# Designing a minibinder for a Roseateles DUF2218 protein

The target is a DUF2218 domain-containing protein from unclassified Roseateles.

Target sequence: MLKSQASVATPMAEQFLFKLAKHFAKKIPVQQESHQAQLRFEFGDCRMSIAGEGESLALVFDCETPDAATQQRLHWVLDAHLELLTRREPLRPVWRALES

Starting binder sequence: MSEEERIEEIAREVLKEYLRELIRRVKEEGGEVIKEVAEKFEEKVAGIPTAGSDTIDEKFFLPFMIDELAEEEDVEGALRYAERYLKKLQ

Predicted complex (target, then binder):
Amino acid sequence: MLKSQASVATPMAEQFLFKLAKHFAKKIPVQQESHQAQLRFEFGDCRMSIAGEGESLALVFDCETPDAATQQRLHWVLDAHLELLTRREPLRPVWRALES
Amino acid sequence: MSEEERIEEIAREVLKEYLRELIRRVKEEGGEVIKEVAEKFEEKVAGIPTAGSDTIDEKFFLPFMIDELAEEEDVEGALRYAERYLKKLQ
Repeated sequence: MLKSQASVATPMAEQFLFKLAKHFAKKIPVQQESHQAQLRFEFGDCRMSIAGEGESLALVFDCETPDAATQQRLHWVLDAHLELLTRREPLRPVWRALES
Repeated sequence: MSEEERIEEIAREVLKEYLRELIRRVKEEGGEVIKEVAEKFEEKVAGIPTAGSDTIDEKFFLPFMIDELAEEEDVEGALRYAERYLKKLQ
């Protein structure tokens, strides 16, 4: 399993988490808690969580996929949704590989 | 071609159609038409076949895009986003 993470610093982190979780829940299994949501894609998993407070508030994505091709696919999905959500002041997530 | 790939191709074509109509009508009639176009294409999206997994990229993203742009108050921003996205698809 390959692991990756991105962090998006934004005062809208909670709104983004809510919108994304609600959207994905229409199509995939989603386990949502107050400040965290687990997205269970057929090709991989992503946990969204809130980090920091106030000016350091961020939406964090932790992804786990079986191989590089599915990792790229999951990143594409998340990048597209984030690009739309941040269209006024575009933020492109920077994905970093984590130790498996 | 797998059934999922066929469905994604259909979704991509609906996405292009949505963006072309949105761009055209906003330029001709102004931002007030965005919600009307969204309603039309929400119906079209509901008609896209489903199979096995619902996690296929464009089919999965299209409803989210329609909903977000329908709530956009910055008409020029919505137009710029739509034009940018359509260019990537072509």

Every structure here, and every gain, loss or tie in binding, is computed rather than measured.

## 1. Glu68Ser

The binder's Glu68, in helix 3, forms salt bridges with the target's Lys19 and Arg87 and lies against Leu84 and Leu85. Hypothetically, would Glu68Ser make this binder worse at binding the target or better?

Much worse, the prediction says. Ser68 keeps only the Leu84 contact, probably because a short, neutral side chain cannot bridge the positive residues. The starting design remains the running best.

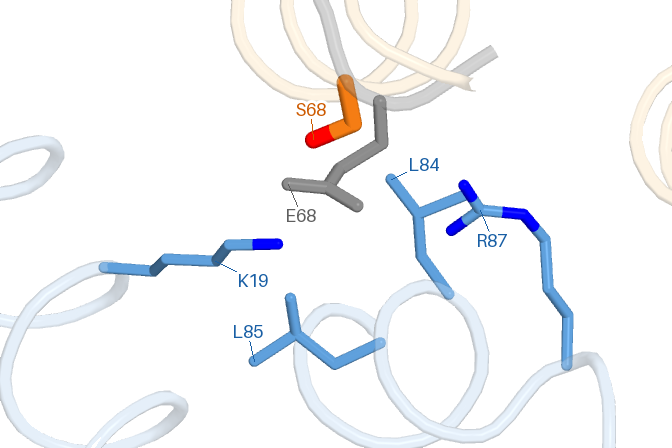
Glu68Ser near the target's Lys19, Leu84 and Arg87, with the old side chain gray, the new one orange and target residues blue. These views use one predicted model apiece and draw its polar contacts as dashes; only those that persist from model to model count as bonds in the text.

## 2. Glu68Arg/Glu71Ala

Glu68 pairs with the target's Lys19 and Arg87, while Glu71, also in helix 3, makes no lasting contact. Up, down or flat: predicted binding after Glu68Arg/Glu71Ala?

Sharply down. The binder has no reliable placement on the target. Arginine plausibly repels the partners that glutamate attracted, though the edits are not tested separately.

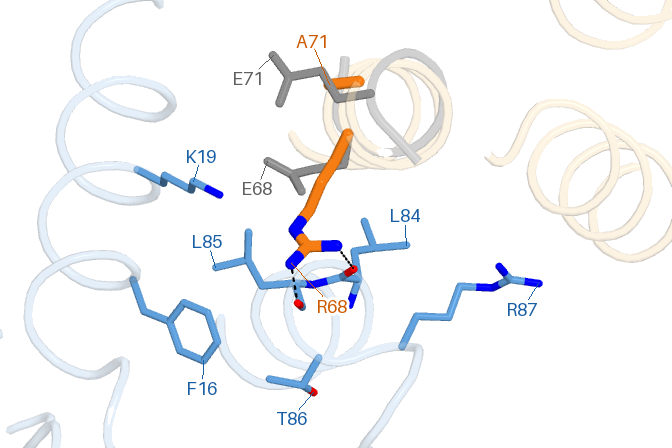
Glu68Arg/Glu71Ala with the target's Lys19, Leu84, Leu85 and Arg87.

## 3. Asp57Leu

Asp57, in helix 3, only grazes the target's Arg73 and Trp76. Is the Asp57Leu variant predicted to hold onto the target as well as before?

Yes, and even better, so it becomes the running best. Leu57 itself just brushes Trp76, but the binder's Ile56 now rests on that ring, and Asp54 and Lys59 gain backbone hydrogen bonds to the target's Arg73 and Lys27. Some contacts lapse, including Leu69 with the target's Leu84. The benefit may be indirect, with leucine favoring the helix and settling its neighbors.

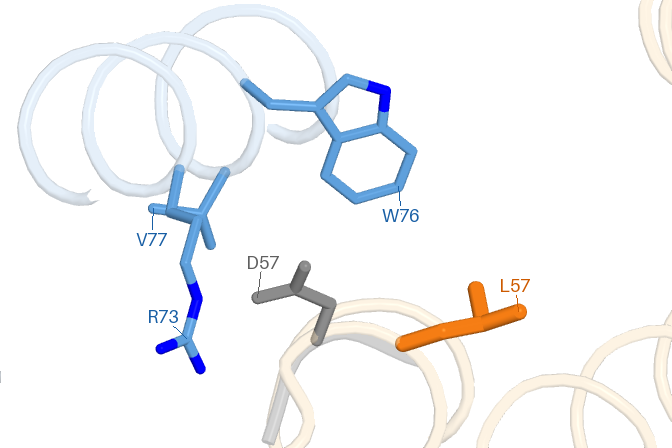
Asp57Leu beside the target's Arg73, Trp76 and Val77.

## 4. Gly77Val

The binder's Gly77, in helix 4, has no consistent contact with the target. Would Gly77Val be expected to tighten or loosen the grip?

Loosen it greatly. No dependable bound arrangement emerges. Valine adds bulk where there was no side chain, but the contacts do not explain the loss.

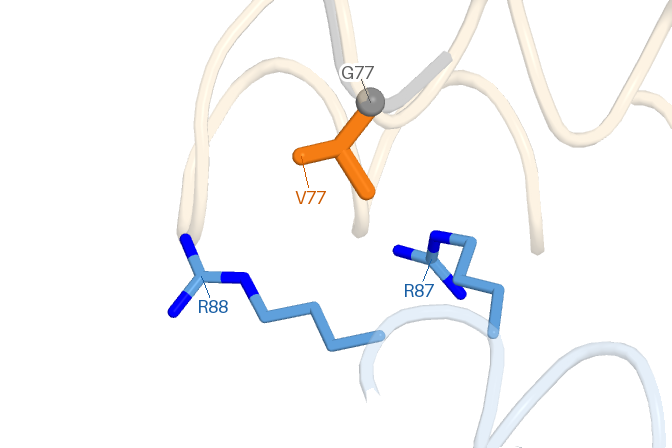
Gly77Val overlaid on the earlier design's pose, near the target's Arg87 and Arg88.

## 5. Phe64His/Tyr81Trp

Phe64, in helix 3, nestles against the target's His23, His81, Leu84 and Leu85. Tyr81, in helix 4, leans on Leu84 and Arg87. Would Phe64His/Tyr81Trp make predicted binding worse or better?

Far worse, and the binder's position becomes uncertain. Both sites stay aromatic, so rings alone seem insufficient. Histidine's polarity or tryptophan's bulk could be responsible.

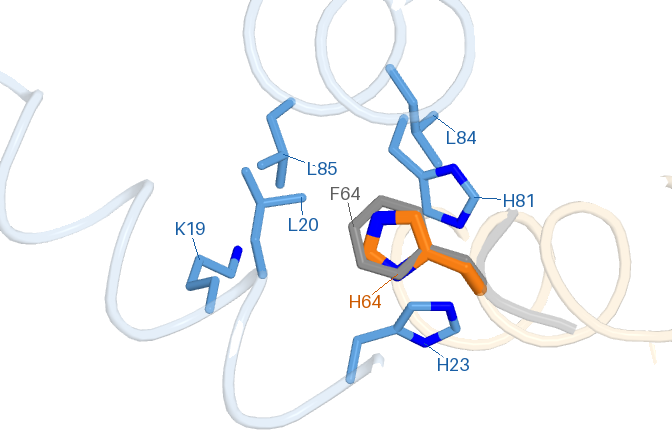
Phe64His among the target's His23, His81, Leu84 and Leu85.

## 6. Asp54Ser

In the running best, the loop residue Asp54 touches the target's Phe43 and like-charged Glu42, and makes a backbone hydrogen bond to Arg73. Does computed binding go up, go down or stay flat after Asp54Ser?

It goes far down. Ser54 has no stable contact, and the binder's Ile56 leaves the target's Trp76. Aspartate may help position this stretch near the positive Arg73, outweighing any repulsion from Glu42.

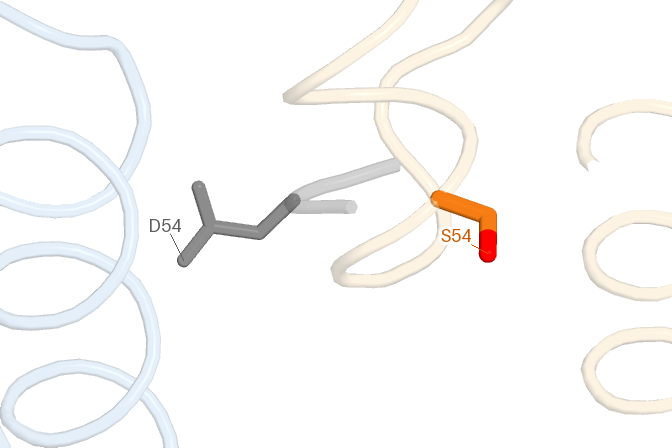
Asp54Ser with the old binder overlaid on the new pose and no target residue near enough to draw.

## 7. Phe64Met/Leu69Ile

Phe64 sits against the target's His23, His81, Leu84 and Leu85, while Leu69, also in helix 3, skims Leu84 and Arg87. Should we expect Phe64Met/Leu69Ile to hold on as well as before?

No, it is predicted to hold on less well. Met64 keeps those partners and adds Lys19, while Ile69 makes no steady contact. Methionine's flexibility or isoleucine's poorer fit in a helix might be the cost.

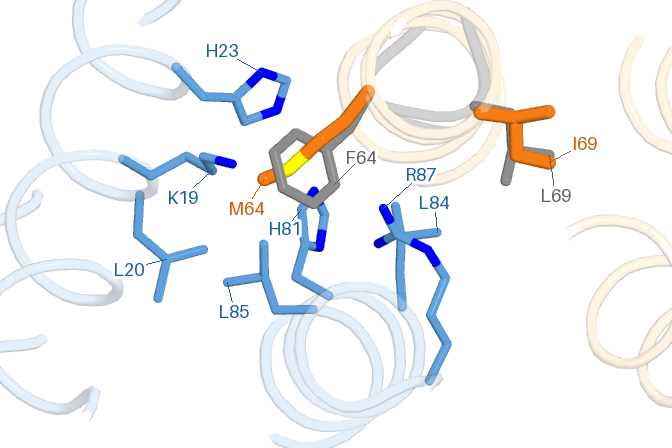
Phe64Met/Leu69Ile with the target's Lys19, His23, His81 and Leu84.

## 8. Phe61Ile/Tyr81Leu

Phe61, in helix 3, spans the target's Trp76, Ala80, His81 and Leu84, and the binder's Tyr81 covers Leu84 and Arg87. Would Phe61Ile/Tyr81Leu tighten or loosen the modelled grip?

Loosen it considerably. Ile61 no longer reaches His81 or Leu84, and Leu81 misses Arg87. The binder's Glu68 also loses packing, though Glu71 gains a salt bridge to the target's Lys19. The smaller side chains probably cover this surface less well, but their separate effects are unknown.

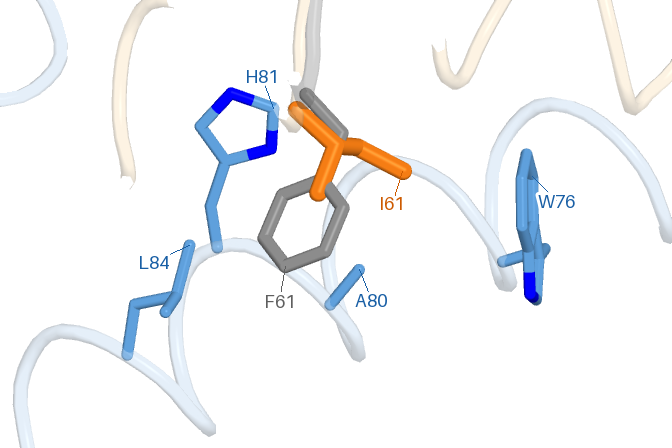
Phe61Ile beside the target's Trp76, Ala80, His81 and Leu84.

## 9. Asp67Asn

Asp67, in helix 3, forms a salt bridge with the target's Lys26. Hypothetically, would Asp67Asn make the binder worse or better?

Much worse in the model, with no trustworthy pose. Asparagine has nearly the same shape but no charge, suggesting that attraction to Lys26 matters.

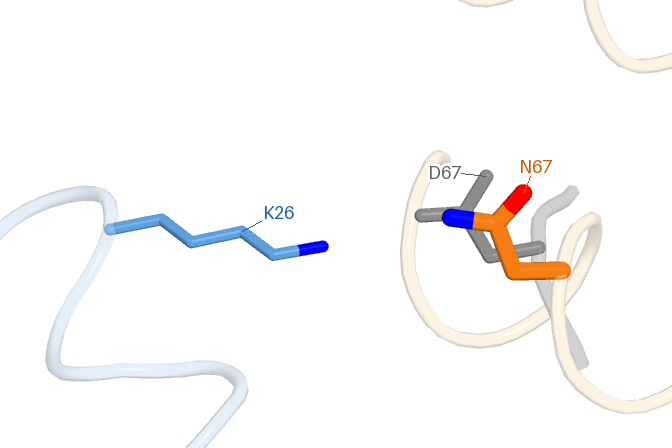
Asp67Asn next to the target's Lys26.

## 10. Glu68Gln

Glu68 still bridges the target's Lys19 and Arg87 and touches Leu84. Up, down or flat: expected binding after Glu68Gln?

Steeply down. Gln68 keeps the Leu84 contact and hydrogen-bonds to Lys19, but the salt bridges vanish. Farther away, the binder's Asp54 and Ile56 lose their links to the target's Arg73 and Trp76. Since glutamine preserves length, negative charge is the likely requirement, which also fits the serine and arginine results.

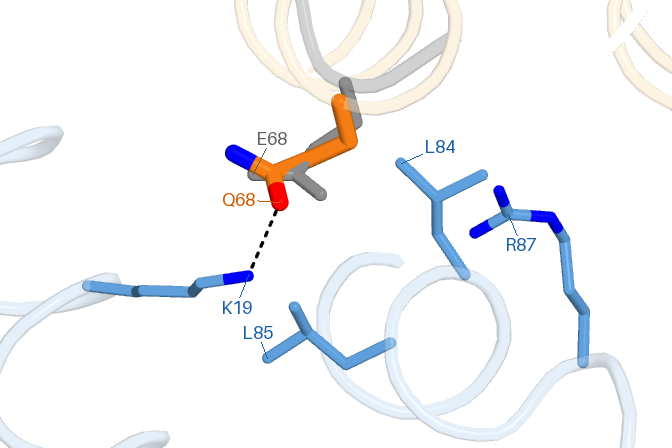
Glu68Gln with the target's Lys19, Leu84, Leu85 and Arg87.

## 11. Phe64Tyr/Tyr81Leu

Phe64 contacts the target's His23, His81, Leu84 and Leu85, and Tyr81 contacts Leu84 and Arg87. Does Phe64Tyr/Tyr81Leu hold on as well as the running best in the prediction?

No, far less well, and no clear binding position is found. The added hydroxyl may fit poorly, but Tyr81Leu also appears in design 8, so it could account for the drop.

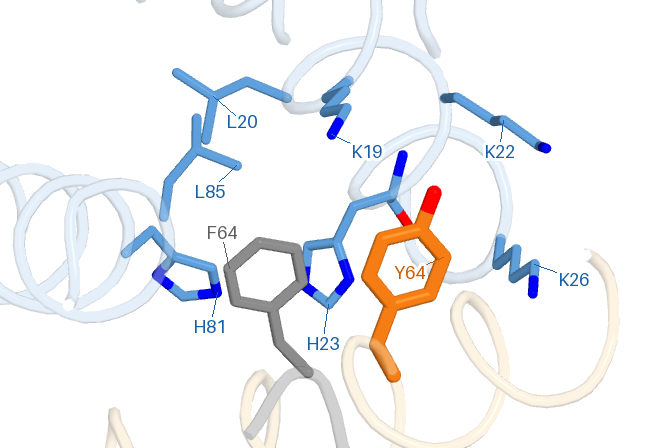
Phe64Tyr near the target's His23, Lys26, His81 and Leu85.

## 12. Ser53Glu/Gly77Val

Neither the binder's loop residue Ser53 nor its Gly77 keeps up a contact with the target. Would Ser53Glu/Gly77Val tighten or loosen the predicted grip?

Tighten it, and both edits join Asp57Leu in the running best. The binder's Val77 presses against the target's Arg87 and Arg88, likely using their hydrocarbon stems, and Leu69 regains Leu84. Glu53 touches the target's Glu42 despite their like charges.

Gly77Val alone fares poorly in design 4, so Ser53Glu makes the difference between the two, although its contacts do not show why. Without a design carrying Ser53Glu but not Gly77Val, valine's contribution stays uncertain.

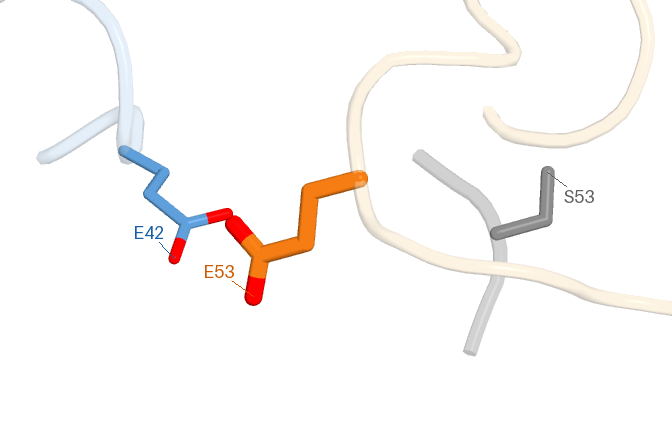
Ser53Glu near the target's Glu42, with the old binder overlaid on the new pose.

## 13. Pro63Gln/Glu72Lys

Pro63, in helix 3, lightly touches the target's Lys27. The loop residue Glu72 forms salt bridges with Arg87 and Arg88. Would Pro63Gln/Glu72Lys be predicted to make binding worse or better?

Far worse, leaving the complex poorly defined. Placing lysine beside arginines is the likely problem, though removing proline could also reshape the helix.

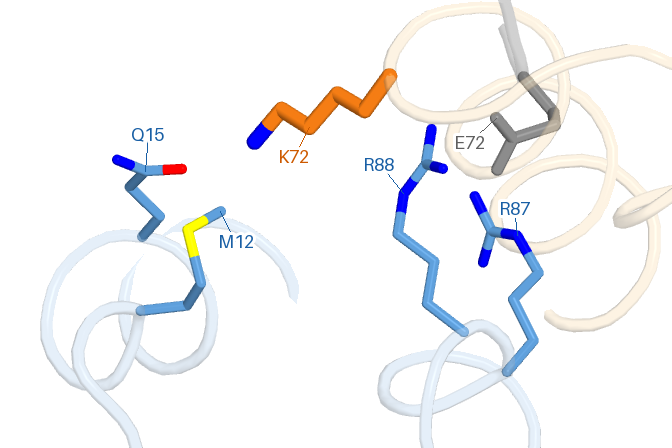
Glu72Lys overlaid on the earlier design's pose, near the target's Arg87 and Arg88.

## 14. Leu69Pro/Glu72Gln

Leu69 now rests on the target's Leu84, while Glu72 pairs with Arg87 and Arg88. Is modelled binding up, down or flat after Leu69Pro/Glu72Gln?

Down by a wide margin, with no convincing placement. Proline could disrupt helix 3, and glutamine cannot form salt bridges. Either might suffice.

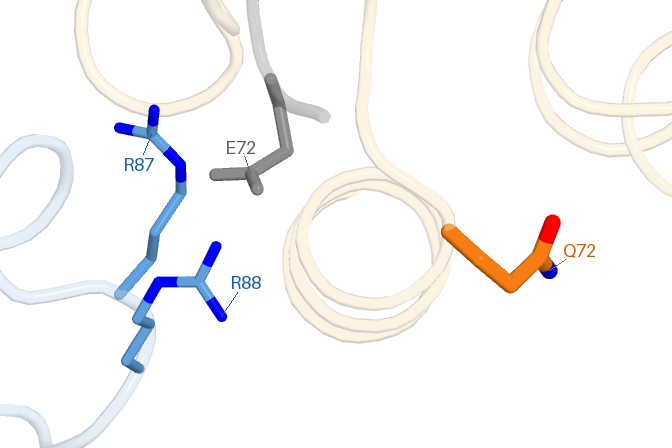
Glu72Gln overlaid on the earlier design's pose, beside the target's Arg87 and Arg88.

## 15. Phe64Asn

Phe64 now touches the target's Lys19 as well as His23, His81, Leu84 and Leu85. Is the Phe64Asn variant expected to hold on as well as before?

Yes, about as well, though the edit is not carried forward. Asn64 gives up the leucines and Lys19 but hydrogen-bonds to His23, Lys26 and His81. The binder's Glu68 also bonds to His23, while Glu53 and Asp54 lose their links to the target's Glu42 and Arg73. Polar bonds apparently can make up for lost hydrophobic packing here.

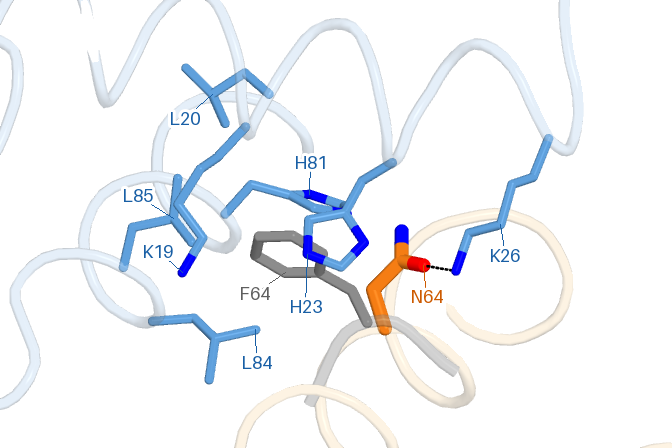
Phe64Asn among the target's His23, Lys26, His81 and Leu84.

## 16. Glu72Tyr

The binder's Glu72 offers its negative charge to the target's Arg87 and Arg88. Would Glu72Tyr tighten or loosen the computed grip?

Loosen it drastically, and the pose is no longer reliable. Tyrosine can stack against arginine but cannot make salt bridges. Together with the lysine and glutamine designs, this lone edit suggests that the site needs an acid.

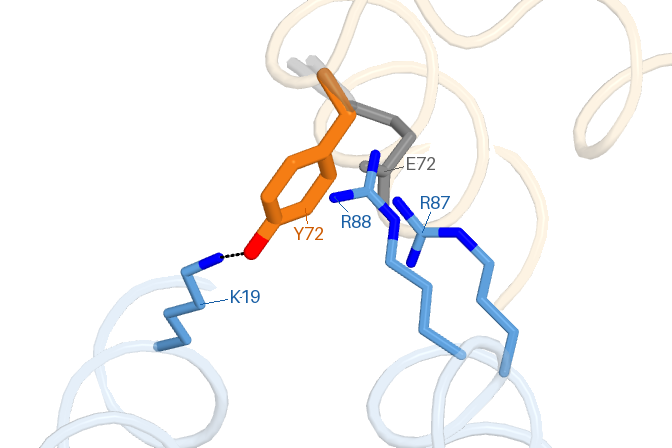
Glu72Tyr with the target's Lys19, Arg87 and Arg88.

## 17. Phe64Met/Arg84Ile

Phe64 lies among the target's Lys19, His23, His81, Leu84 and Leu85. The binder's Arg84, in helix 4, just reaches the target's Pro90. Hypothetically, would Phe64Met/Arg84Ile make binding worse or better?

Much worse, by prediction, and the binder's location is unresolved. Met64 keeps a bound pose in design 7, which casts some suspicion on Arg84Ile, but the backgrounds differ and neither edit is isolated.

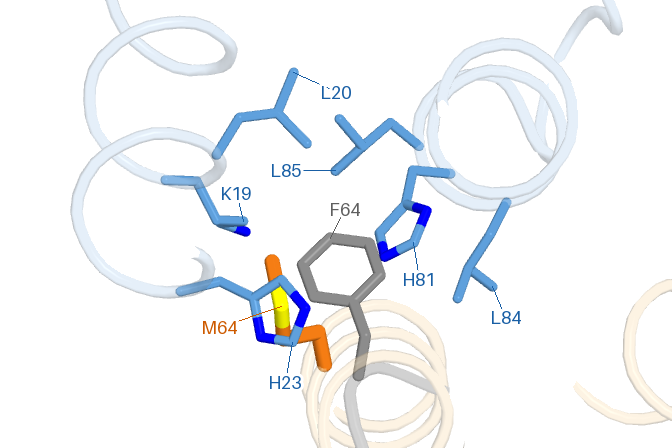
Phe64Met overlaid on the earlier design's pose, near the target's His23, His81, Leu84 and Leu85.

## 18. Phe64Gly/Tyr81Glu

Phe64 fills the space by the target's His23, His81 and Leu85, and both it and Tyr81 touch Leu84. Up, down or flat: predicted binding after Phe64Gly/Tyr81Glu?

Far down, with no credible bound structure. Glycine supplies neither phenylalanine's packing nor asparagine's side-chain hydrogen bonds, and glutamate may suit Leu84 poorly. The blame cannot be divided.

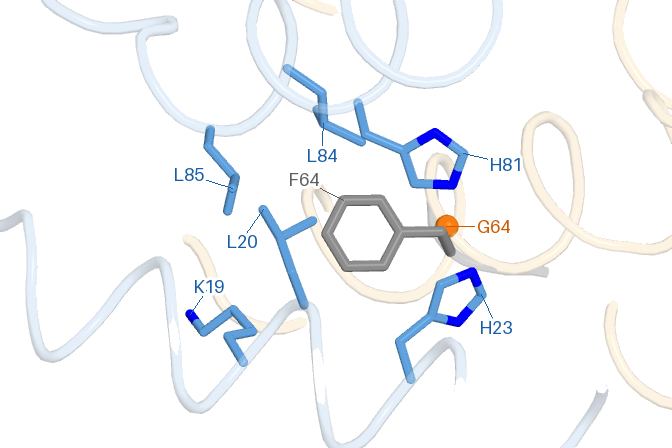
Phe64Gly overlaid on the earlier design's pose, with the target's His23, His81, Leu84 and Leu85.

## What this target wants from a binder

The overall best is design 12, carrying Ser53Glu/Asp57Leu/Gly77Val. It is predicted to bind far better than the starting design, with a confidently modelled interface.

Final binder sequence: MSEEERIEEIAREVLKEYLRELIRRVKEEGGEVIKEVAEKFEEKVAGIPTAGEDTILEKFFLPFMIDELAEEEDVEVALRYAERYLKKLQ

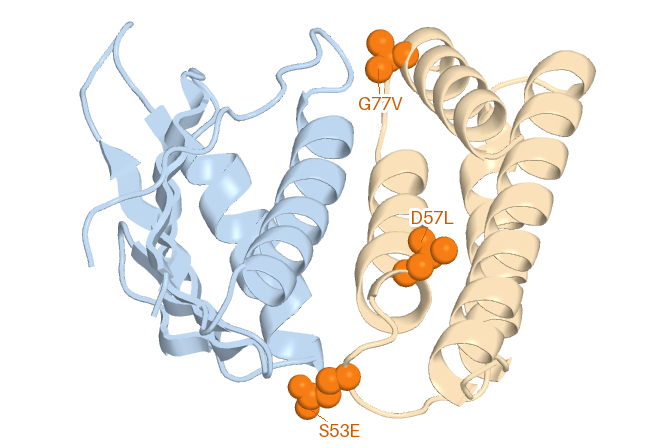
The final complex, with the target pale blue, the binder pale orange and side chains that differ from the start as orange spheres.

The predictions favor a hydrophobic center. The binder's Phe61, Phe64, Met65, Leu69 and Tyr81 gather around the target's Leu84. Phe60 meets the target's Phe24, Ile28 and Phe41, and Ile56 meets Trp76. Position 64 also accepts asparagine, which hydrogen-bonds to the nearby histidines. Support for keeping Phe61, Leu69 and Tyr81 comes only from paired edits, and Ile56, Phe60 and Met65 are never varied.

Around that center, the predictions favor acids facing the target's positive residues: Asp54 for Arg73, Asp67 for Lys26, Glu68 for Lys19 and Arg87, and Glu72 for Arg87 and Arg88. They also favor leucine at position 57 and the Glu53 and Val77 combination, all at sites that start with little or no contact.

The predictions argue against neutralizing or reversing those acids, even with similarly shaped amides, against shrinking Phe61 and Tyr81 together, and against adding Val77 without Glu53.